The starting design is an antibody Fv modelled against the bacterial iron-sulfur protein Ycf34.

Target sequence: MCICVDCRWVDRCQAYHAVERQHGVDHLSDVPDFEPRSPRIHVSVMDLPGGGAGIEWDVRACSSFTPDPGRWGRLRPGQAVPD

Starting design: VH: QVQLQQSDAELVKPGASVKISCKASGYNFTEHYMHWVKQKPEQGLEWIGYIDPEDGETKYNEKFKGKATLTADKSSSTAYMQLNSLTSEDSAVYFCKMNAYLYWGQGTTLTVSS VL: DIVMTQSQKFMSTSLGNRVSVTCKASQNIRHLLAWFQQKPGQSPKTLIYSASYRHSGVPDRFTGSGSGTDFTLTINNVQSEDLAEYFCQQYYSYPLTFGGGTKLEIK

Modelled complex:
Amino acid sequence: MCICVDCRWVDRCQAYHAVERQHGVDHLSDVPDFEPRSPRIHVSVMDLPGGGAGIEWDVRACSSFTPDPGRWGRLRPGQAVPD
Amino acid sequence: QVQLQQSDAELVKPGASVKISCKASGYNFTEHYMHWVKQKPEQGLEWIGYIDPEDGETKYNEKFKGKATLTADKSSSTAYMQLNSLTSEDSAVYFCKMNAYLYWGQGTTLTVSS
Amino acid sequence: DIVMTQSQKFMSTSLGNRVSVTCKASQNIRHLLAWFQQKPGQSPKTLIYSASYRHSGVPDRFTGSGSGTDFTLTINNVQSEDLAEYFCQQYYSYPLTFGGGTKLEIK
Repeated sequence: MCICVDCRWVDRCQAYHAVERQHGVDHLSDVPDFEPRSPRIHVSVMDLPGGGAGIEWDVRACSSFTPDPGRWGRLRPGQAVPD
Repeated sequence: QVQLQQSDAELVKPGASVKISCKASGYNFTEHYMHWVKQKPEQGLEWIGYIDPEDGETKYNEKFKGKATLTADKSSSTAYMQLNSLTSEDSAVYFCKMNAYLYWGQGTTLTVSS
Repeated sequence: DIVMTQSQKFMSTSLGNRVSVTCKASQNIRHLLAWFQQKPGQSPKTLIYSASYRHSGVPDRFTGSGSGTDFTLTINNVQSEDLAEYFCQQYYSYPLTFGGGTKLEIK
């Protein structure tokens, strides 16, 4: 689970926007205006159903990470926080 | 290079107020919260609060509400902490810190003495 | 408030040895923990963030490990310049809280 879901910048962050695109999920914003310092993206390779390989991105550390616990959930009430 | 330059040491009397500055350089001032931390001599560290320099939003440790007031001036890239109604318990070294954990200022020693 | 506990206040070792500084959180903080080094008369310096990621310029003999409630800073091949006090800090929730510190001595 990305630390970004608990980050003050999650709905503006260019790095998290790229994570959303990689995972094919809805963006919190179409025009992210925040460029994070040193996001550390962990890349995993996984087997897809029906064959082939997929790539998963996960931000586990970031120099711009600013704790705002629960922020993603407050922006999308009633939706499950992405993992 | 990221640098946080704090104002000089202060010697003040009980009951006074003091305003400590923290001038930031080497990064975009509005893109990171400025945190403040207290360290008593031979004691641990206590988080005082933060300010969001973009919009002035603050959050305080409950222990410091009414004691500390955090402000920021975008035009000078400078954060400030004012401490009111000083007592000997406020004698400490005070640090500004970029973000929750990343870069520390050099510290400002406050001595409250009668 | 999340209480951060460093059970050893003092540790003593010899140059070249390996030491481990421990930090326990009173509840699960995932991996949202930083380690700081503070030499006498100086400000703290960030060593590790996100439990295991070295900050820029930190020698690789410093490693962090753990998640949840139990965290360890390991210093391999201790050098004379490693004489300092080491603090952990959680940034999982506000208020941010620190461990009580561990002073490392050589002898």

Binder residues are marked HC (heavy chain) or LC (light chain), and unmarked residues belong to the target. Numbering runs sequentially along each chain, without an antibody numbering scheme. Every structure and binding effect here is computed, and however believable, none has been measured.

The Fv sits mainly on target loops. Both CDR3 loops meet the stretch from Cys62 to Pro67, CDR-H1 lies against Phe34, Ser64, Thr66 and Arg8, and acidic CDR-H2 residues face Arg8 and Arg12. CDR-L1 reaches Asp6, while CDR-L2 lies by Arg40, Arg60 and Ala61. Each variant is built on the baseline, the best design so far, and compared with it.

The first variant carries LC p.Tyr91Asp, in CDR-L3, where the tyrosine rests against Phe65 and Pro67. It is predicted to bind much worse, and the baseline stays. The complex cannot be modelled reliably, so new contacts are unknown. A short, charged side chain probably makes a poor substitute for a ring on this nonpolar patch.

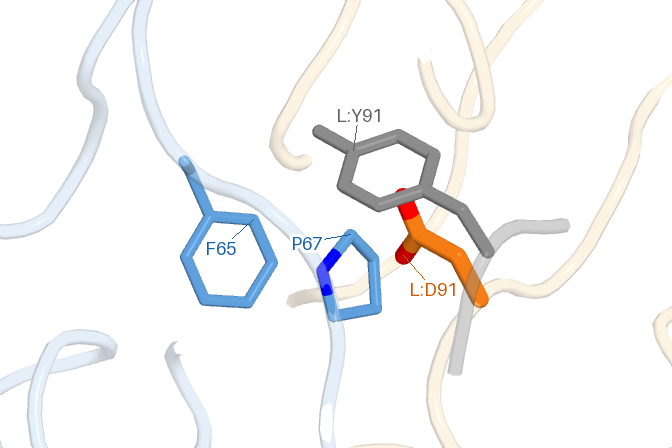
LC p.Tyr91Asp beside Phe65 and Pro67, with the old side chain gray, the new one orange and target residues blue. Only one of the repeated predictions is pictured each time, with dashes for its possible hydrogen bonds; a bond that most other predictions lack is treated as absent in the text.

HC p.Asp52Gly comes with LC p.Tyr49Phe. The CDR-H2 aspartate forms a salt bridge with Arg8, and the framework tyrosine grazes Arg40, Ala61, Cys62 and Ser63. The pair is predicted to weaken binding and is dropped. No dependable placement emerges. Losing the salt bridge is a plausible cause, though the missing tyrosine hydroxyl may contribute.

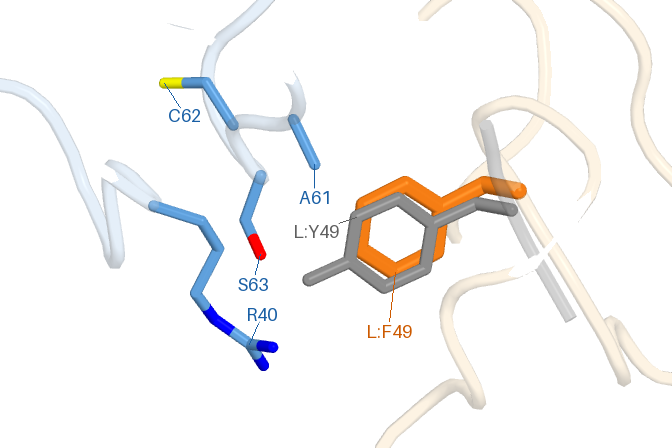
LC p.Tyr49Phe near Arg40, Ala61, Cys62 and Ser63.

Next, LC p.Tyr53Phe joins LC p.Tyr94Leu. The CDR-L2 tyrosine leans on Arg40 and Ala61, while the CDR-L3 tyrosine lies against Pro67 and hydrogen-bonds to its backbone. This variant is predicted to bind worse and is set aside. Its pose is uncertain, but leucine has neither a ring nor a hydrogen-bonding side chain, which could matter at Pro67.

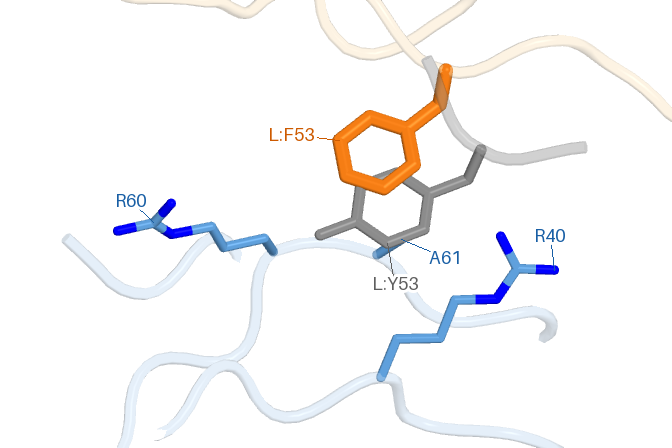
LC p.Tyr53Phe near Arg40, Arg60 and Ala61.

HC p.Tyr33His changes a CDR-H1 ring that contacts Arg8 and Thr66. The replacement is predicted to strengthen binding greatly, and the variant becomes the baseline. Histidine keeps both contacts and adds Asp68. Nearby, HC Glu31 leaves Phe34 and gains a salt bridge with Arg37, a hydrogen bond to Ser64 and a backbone hydrogen bond to Trp9. HC Glu54 loses its salt bridge with Arg8, and HC Asn99 its bond to the Ser63 backbone. A shorter side chain without the hydroxyl may let CDR-H1 settle more snugly.

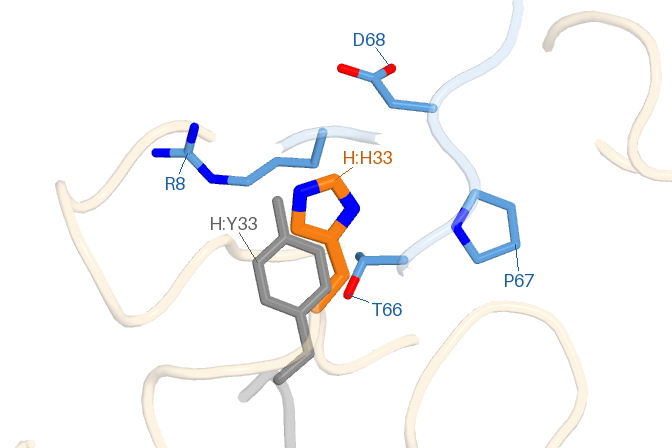
HC p.Tyr33His with Arg8, Thr66, Pro67 and Asp68.

In this baseline, HC Tyr101 of CDR-H3 rests on Pro67. With HC p.Tyr101Val, the Fv is predicted to bind far worse, so tyrosine stays. The model offers no trustworthy arrangement. Valine is short and branches next to the backbone, so it may fail to reach the proline or may strain the loop.

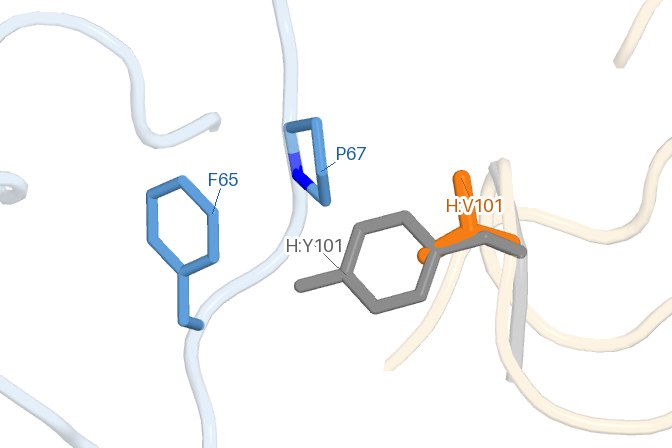
HC p.Tyr101Val, laid onto the earlier pose, by Phe65 and Pro67.

HC p.Glu54Gln and HC p.Asp55Trp alter neighbours in CDR-H2. The glutamate lies against Trp9 and pairs with Arg12, and the aspartate now pairs with Arg8. Together they are predicted to weaken binding sharply, and neither is kept. The binding mode is unresolved, but removing negative charge opposite arginines is a likely cost, perhaps compounded by tryptophan's bulk.

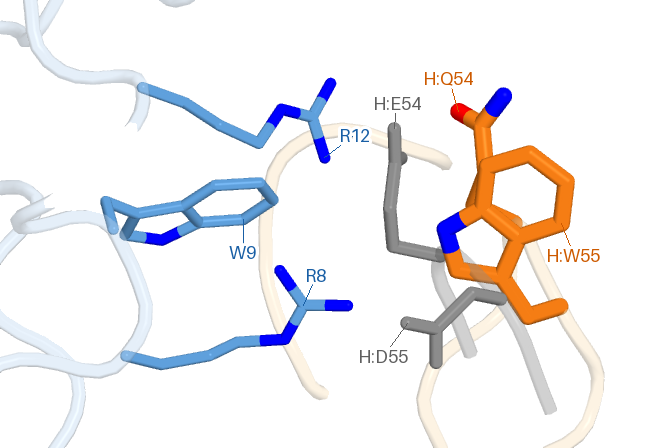
HC p.Glu54Gln and HC p.Asp55Trp facing Arg8, Trp9 and Arg12.

HC p.Asn99Ser shortens a CDR-H3 residue that hydrogen-bonds to the Phe65 backbone and touches Pro67. The variant is predicted to bind much worse and goes no further. It has no well-defined pose. Serine can form hydrogen bonds too, but probably lacks the reach and geometry of the asparagine amide.

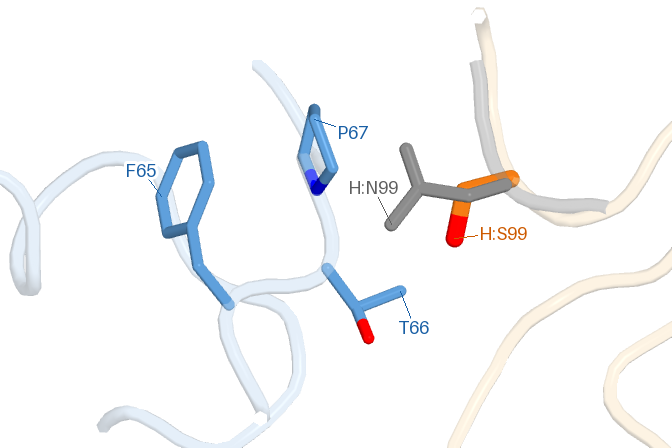
HC p.Asn99Ser, overlaid on the earlier pose, with Phe65, Thr66 and Pro67.

HC p.Thr30Ser accompanies HC p.Ala100Lys. The CDR-H1 threonine only brushes Trp9, while the CDR-H3 alanine sits against Pro67. This combination is predicted to weaken binding severely and is discarded. No reliable structure results. Lysine is the likelier culprit, since it brings length and positive charge to a small residue's place, though the two replacements are not separated.

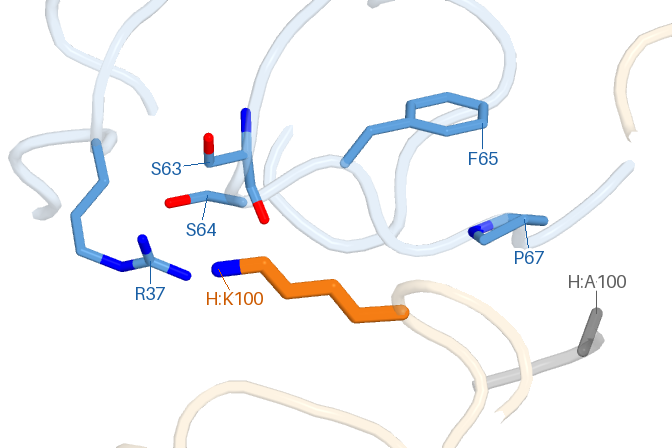
HC p.Ala100Lys on the earlier pose, amid Arg37, Ser63, Ser64, Phe65 and Pro67.

In CDR-L1, LC p.Arg30Tyr is combined with LC p.Leu32Glu. The arginine forms a salt bridge with the helical residue Asp6, which the leucine just skims. The Fv is predicted to bind far worse, leaving the baseline unchanged. Its placement is unclear, but trading a positive partner for a nearby negative charge would plausibly turn attraction to Asp6 into repulsion.

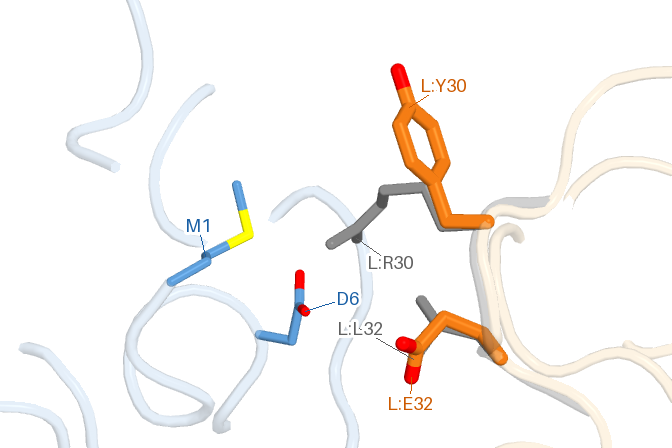
LC p.Arg30Tyr and LC p.Leu32Glu, set on the earlier pose, near Met1 and Asp6.

HC p.Glu54Thr and HC p.Asp55Tyr revisit the acids that pair with Arg12 and Arg8, respectively. This variant is predicted to bind much worse and is not retained. Again the complex cannot be placed with confidence. A similar result from different neutral side chains suggests that the lost charge matters, although both variants also put a large ring at HC position 55.

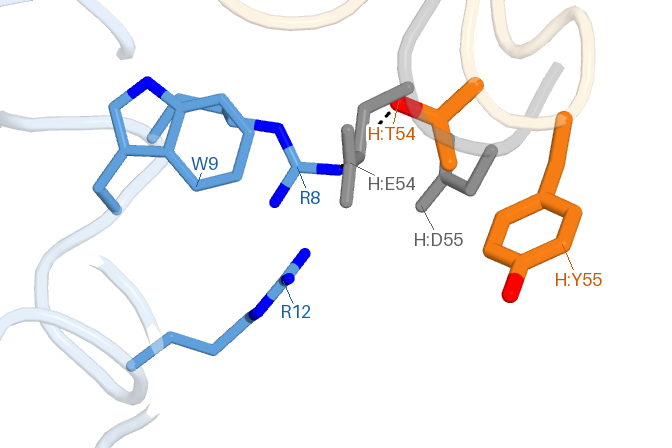
HC p.Glu54Thr and HC p.Asp55Tyr opposite Arg8, Trp9 and Arg12.

HC p.Tyr101Gly removes the ring lying on Pro67, and LC p.Ser93Asp changes a CDR-L3 residue in faint contact with Pro69. They are predicted to weaken binding greatly, and the baseline holds. The pose remains undetermined. Glycine may leave Pro67 uncovered and loosen CDR-H3, and the new aspartate could be unwelcome near Asp68.

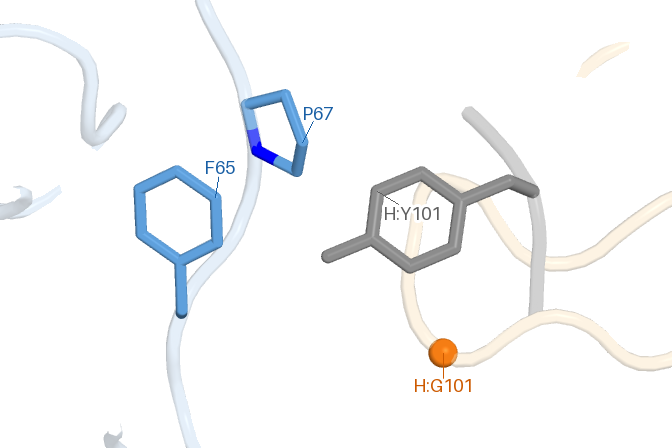
HC p.Tyr101Gly, superimposed on the earlier pose, with Phe65 and Pro67.

HC p.Asn28Thr changes a CDR-H1 residue with no lasting target contact, while HC p.His33Tyr restores tyrosine where histidine meets Arg8, Thr66 and Asp68. The variant is predicted to bind far worse and is rejected. The threonine stays clear of the target, and the tyrosine loses Asp68. HC Glu31 gives up Arg37 and Ser64 for Phe34, HC Glu54 regains Arg8, and HC Tyr101 bonds to the Cys62 backbone. This return toward the starting arrangement points to the tyrosine as the likely cause.

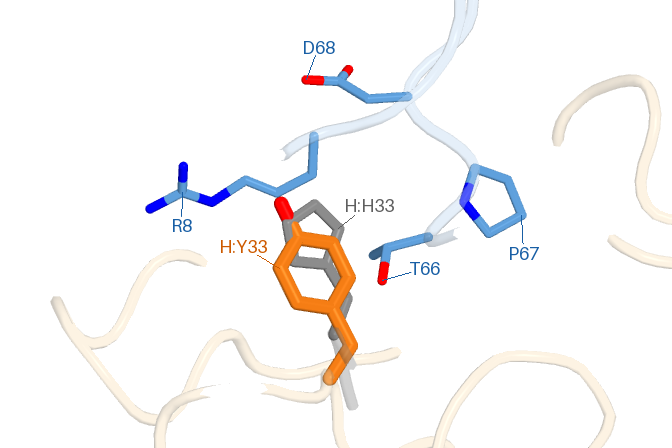
HC p.His33Tyr with Arg8, Thr66, Pro67 and Asp68.

LC p.Tyr92Trp enlarges a CDR-L3 residue that lightly touches Pro69. It is predicted to weaken binding substantially, so it is left behind. The tryptophan lies against Asp6 instead. That contact alone does not explain the loss, though a bulky ring may sit poorly beside a carboxylate.

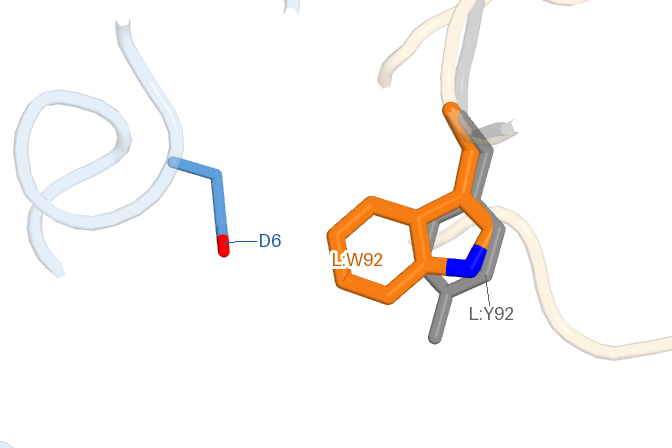
LC p.Tyr92Trp by Asp6, with the old binder laid onto the new pose.

LC p.Ser93Asn comes with LC p.Tyr94Trp. The serine grazes Pro69, and the tyrosine now hydrogen-bonds to Asp68 while resting on Pro69. The resulting Fv is predicted to bind much worse and is passed over. Asparagine still only grazes Pro69, while tryptophan covers Pro67 and Pro69 without the Asp68 bond. HC Glu31 again trades Arg37 and Ser64 for Phe34, so the larger ring may be shifting the whole Fv.

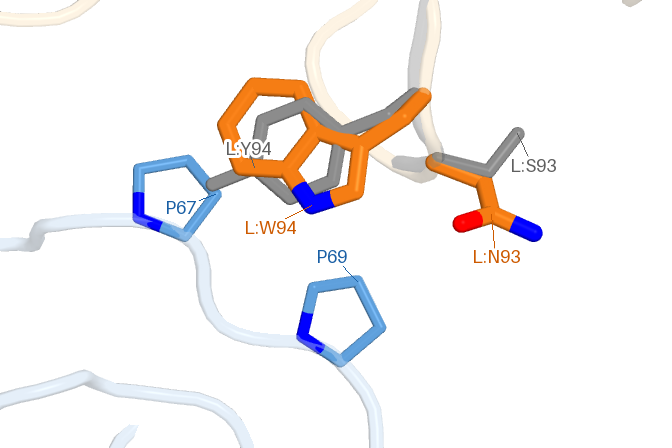
LC p.Ser93Asn and LC p.Tyr94Trp near Pro67 and Pro69, with the old binder overlaid on the new pose.

HC p.Tyr101Glu is paired with LC p.Tyr92Asn, replacing the ring on Pro67 and the ring at the edge of Pro69. This variant is predicted to bind better and becomes the baseline. Both new residues keep those contacts. HC His32 gains a hydrogen bond to the Phe65 backbone, HC Asn99 adds contact with Thr66, and HC Glu57 no longer sits close to the like-charged Asp68. Glutamate's methylenes may reach Pro67 in a way that valine and glycine cannot, and asparagine may relieve crowding, but neither can be credited alone.

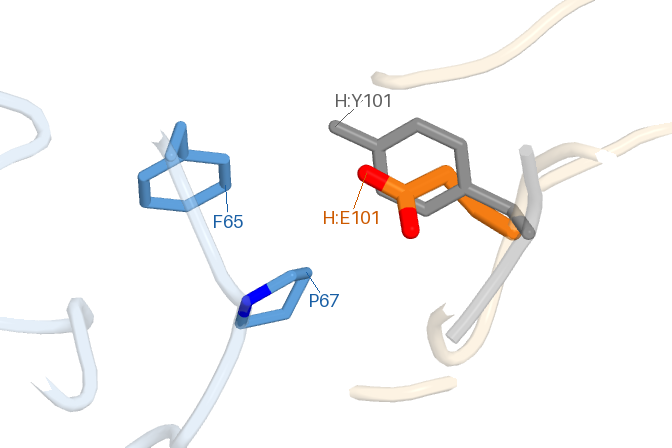
HC p.Tyr101Glu beside Phe65 and Pro67.

HC p.Asp52Gly and HC p.Glu54Gln now appear together. The aspartate pairs with Arg8, and the glutamate pairs with Arg12 while touching Trp9. The replacements are predicted to weaken binding and are not adopted. Glycine makes no lasting contact, whereas glutamine keeps Trp9 and hydrogen-bonds to Arg12. A neutral hydrogen bond apparently cannot make up for the lost salt bridges.

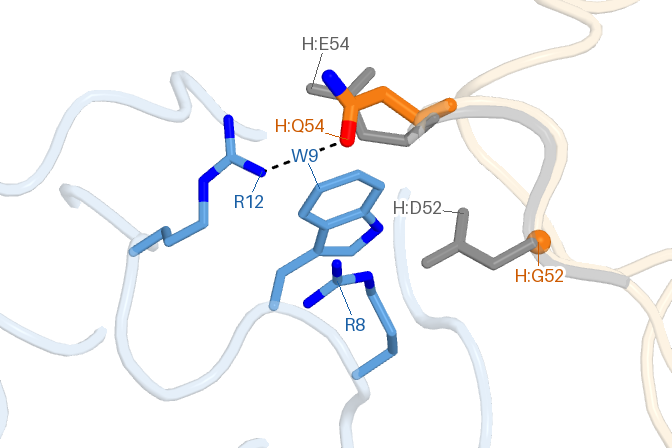
HC p.Asp52Gly and HC p.Glu54Gln with Arg8, Trp9 and Arg12.

HC p.His33Phe is combined with LC p.Leu96Phe. The histidine currently touches Arg8 and Thr66, and the CDR-L3 leucine makes no consistent target contact. The pair is predicted to strengthen binding, and both pass into the baseline. HC Phe33 contacts Arg8, Thr66 and Asp68, while LC Phe96 reaches Pro69. Either could supply the gain. Since histidine and phenylalanine both appear in improved designs, tyrosine's drawback at HC position 33 may be its protruding hydroxyl.

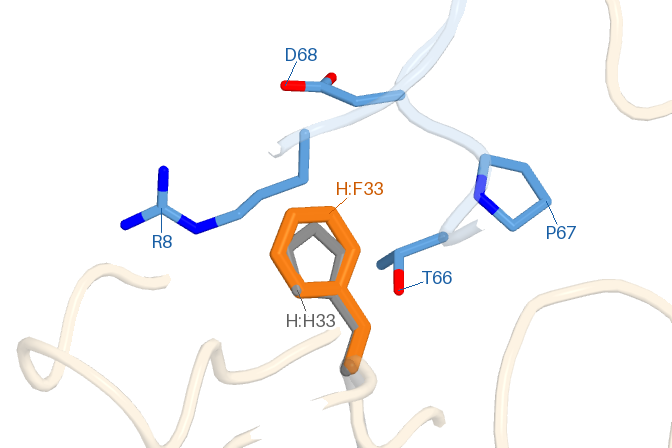
HC p.His33Phe among Arg8, Thr66, Pro67 and Asp68.

HC p.Asn28Asp and LC p.Tyr53Phe change residues in CDR-H1 and CDR-L2 that have no persistent target contact in this baseline. The variant is predicted to bind about as well, and the baseline is retained. Neither new side chain engages the target, which probably explains the lack of effect.

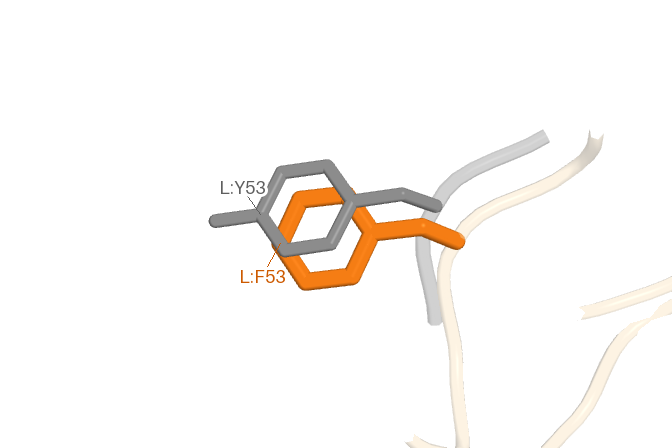
LC p.Tyr53Phe, with no target residue near enough to be drawn.

The best design overall differs from the start by HC p.Tyr33Phe (by way of histidine), HC p.Tyr101Glu, LC p.Tyr92Asn and LC p.Leu96Phe. It is predicted to bind far better than the starting Fv, with a confidently modelled interface.

Final design: VH: QVQLQQSDAELVKPGASVKISCKASGYNFTEHFMHWVKQKPEQGLEWIGYIDPEDGETKYNEKFKGKATLTADKSSSTAYMQLNSLTSEDSAVYFCKMNAELYWGQGTTLTVSS VL: DIVMTQSQKFMSTSLGNRVSVTCKASQNIRHLLAWFQQKPGQSPKTLIYSASYRHSGVPDRFTGSGSGTDFTLTINNVQSEDLAEYFCQQYNSYPFTFGGGTKLEIK

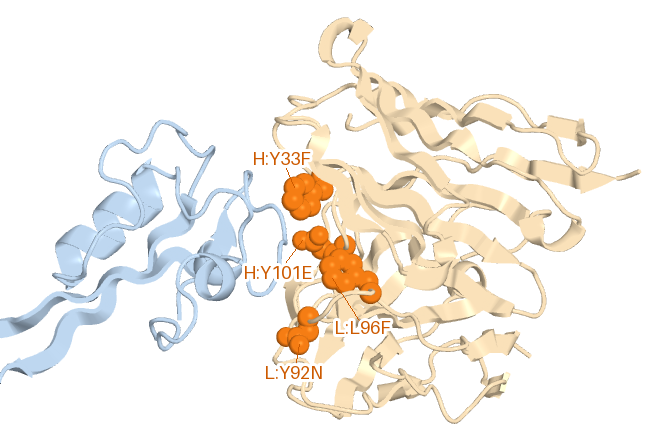
The whole final complex, with the target pale blue, the binder pale orange and side chains that differ from the start as orange spheres.

Against this target, the predictions favor a close fit along the loop from Ser63 to Pro69, flanked by complementary charges. HC His32 and HC Asn99 hydrogen-bond to that loop's backbone, and HC position 33 prefers a ring without a hydroxyl, phenylalanine or histidine, against Arg8, Thr66 and Asp68. Pro67 is well served by LC Tyr91 and a long side chain at HC position 101, glutamate in the best design. LC Tyr94 offers a hydrogen bond to Asp68 and shares Pro69 with LC Phe96. Around this core, the favored design keeps acids at HC positions 31, 52, 54 and 55 for Arg37, Arg8 and Arg12, and LC Arg30 for Asp6.

The predictions argue against neutralizing those charge pairs, shortening HC Asn99, placing valine or glycine at HC position 101, or putting aspartate at LC position 91. They also discourage added bulk at HC position 100 and LC positions 92 and 94. Several of these preferences rest on paired replacements, so they are less certain for any single residue.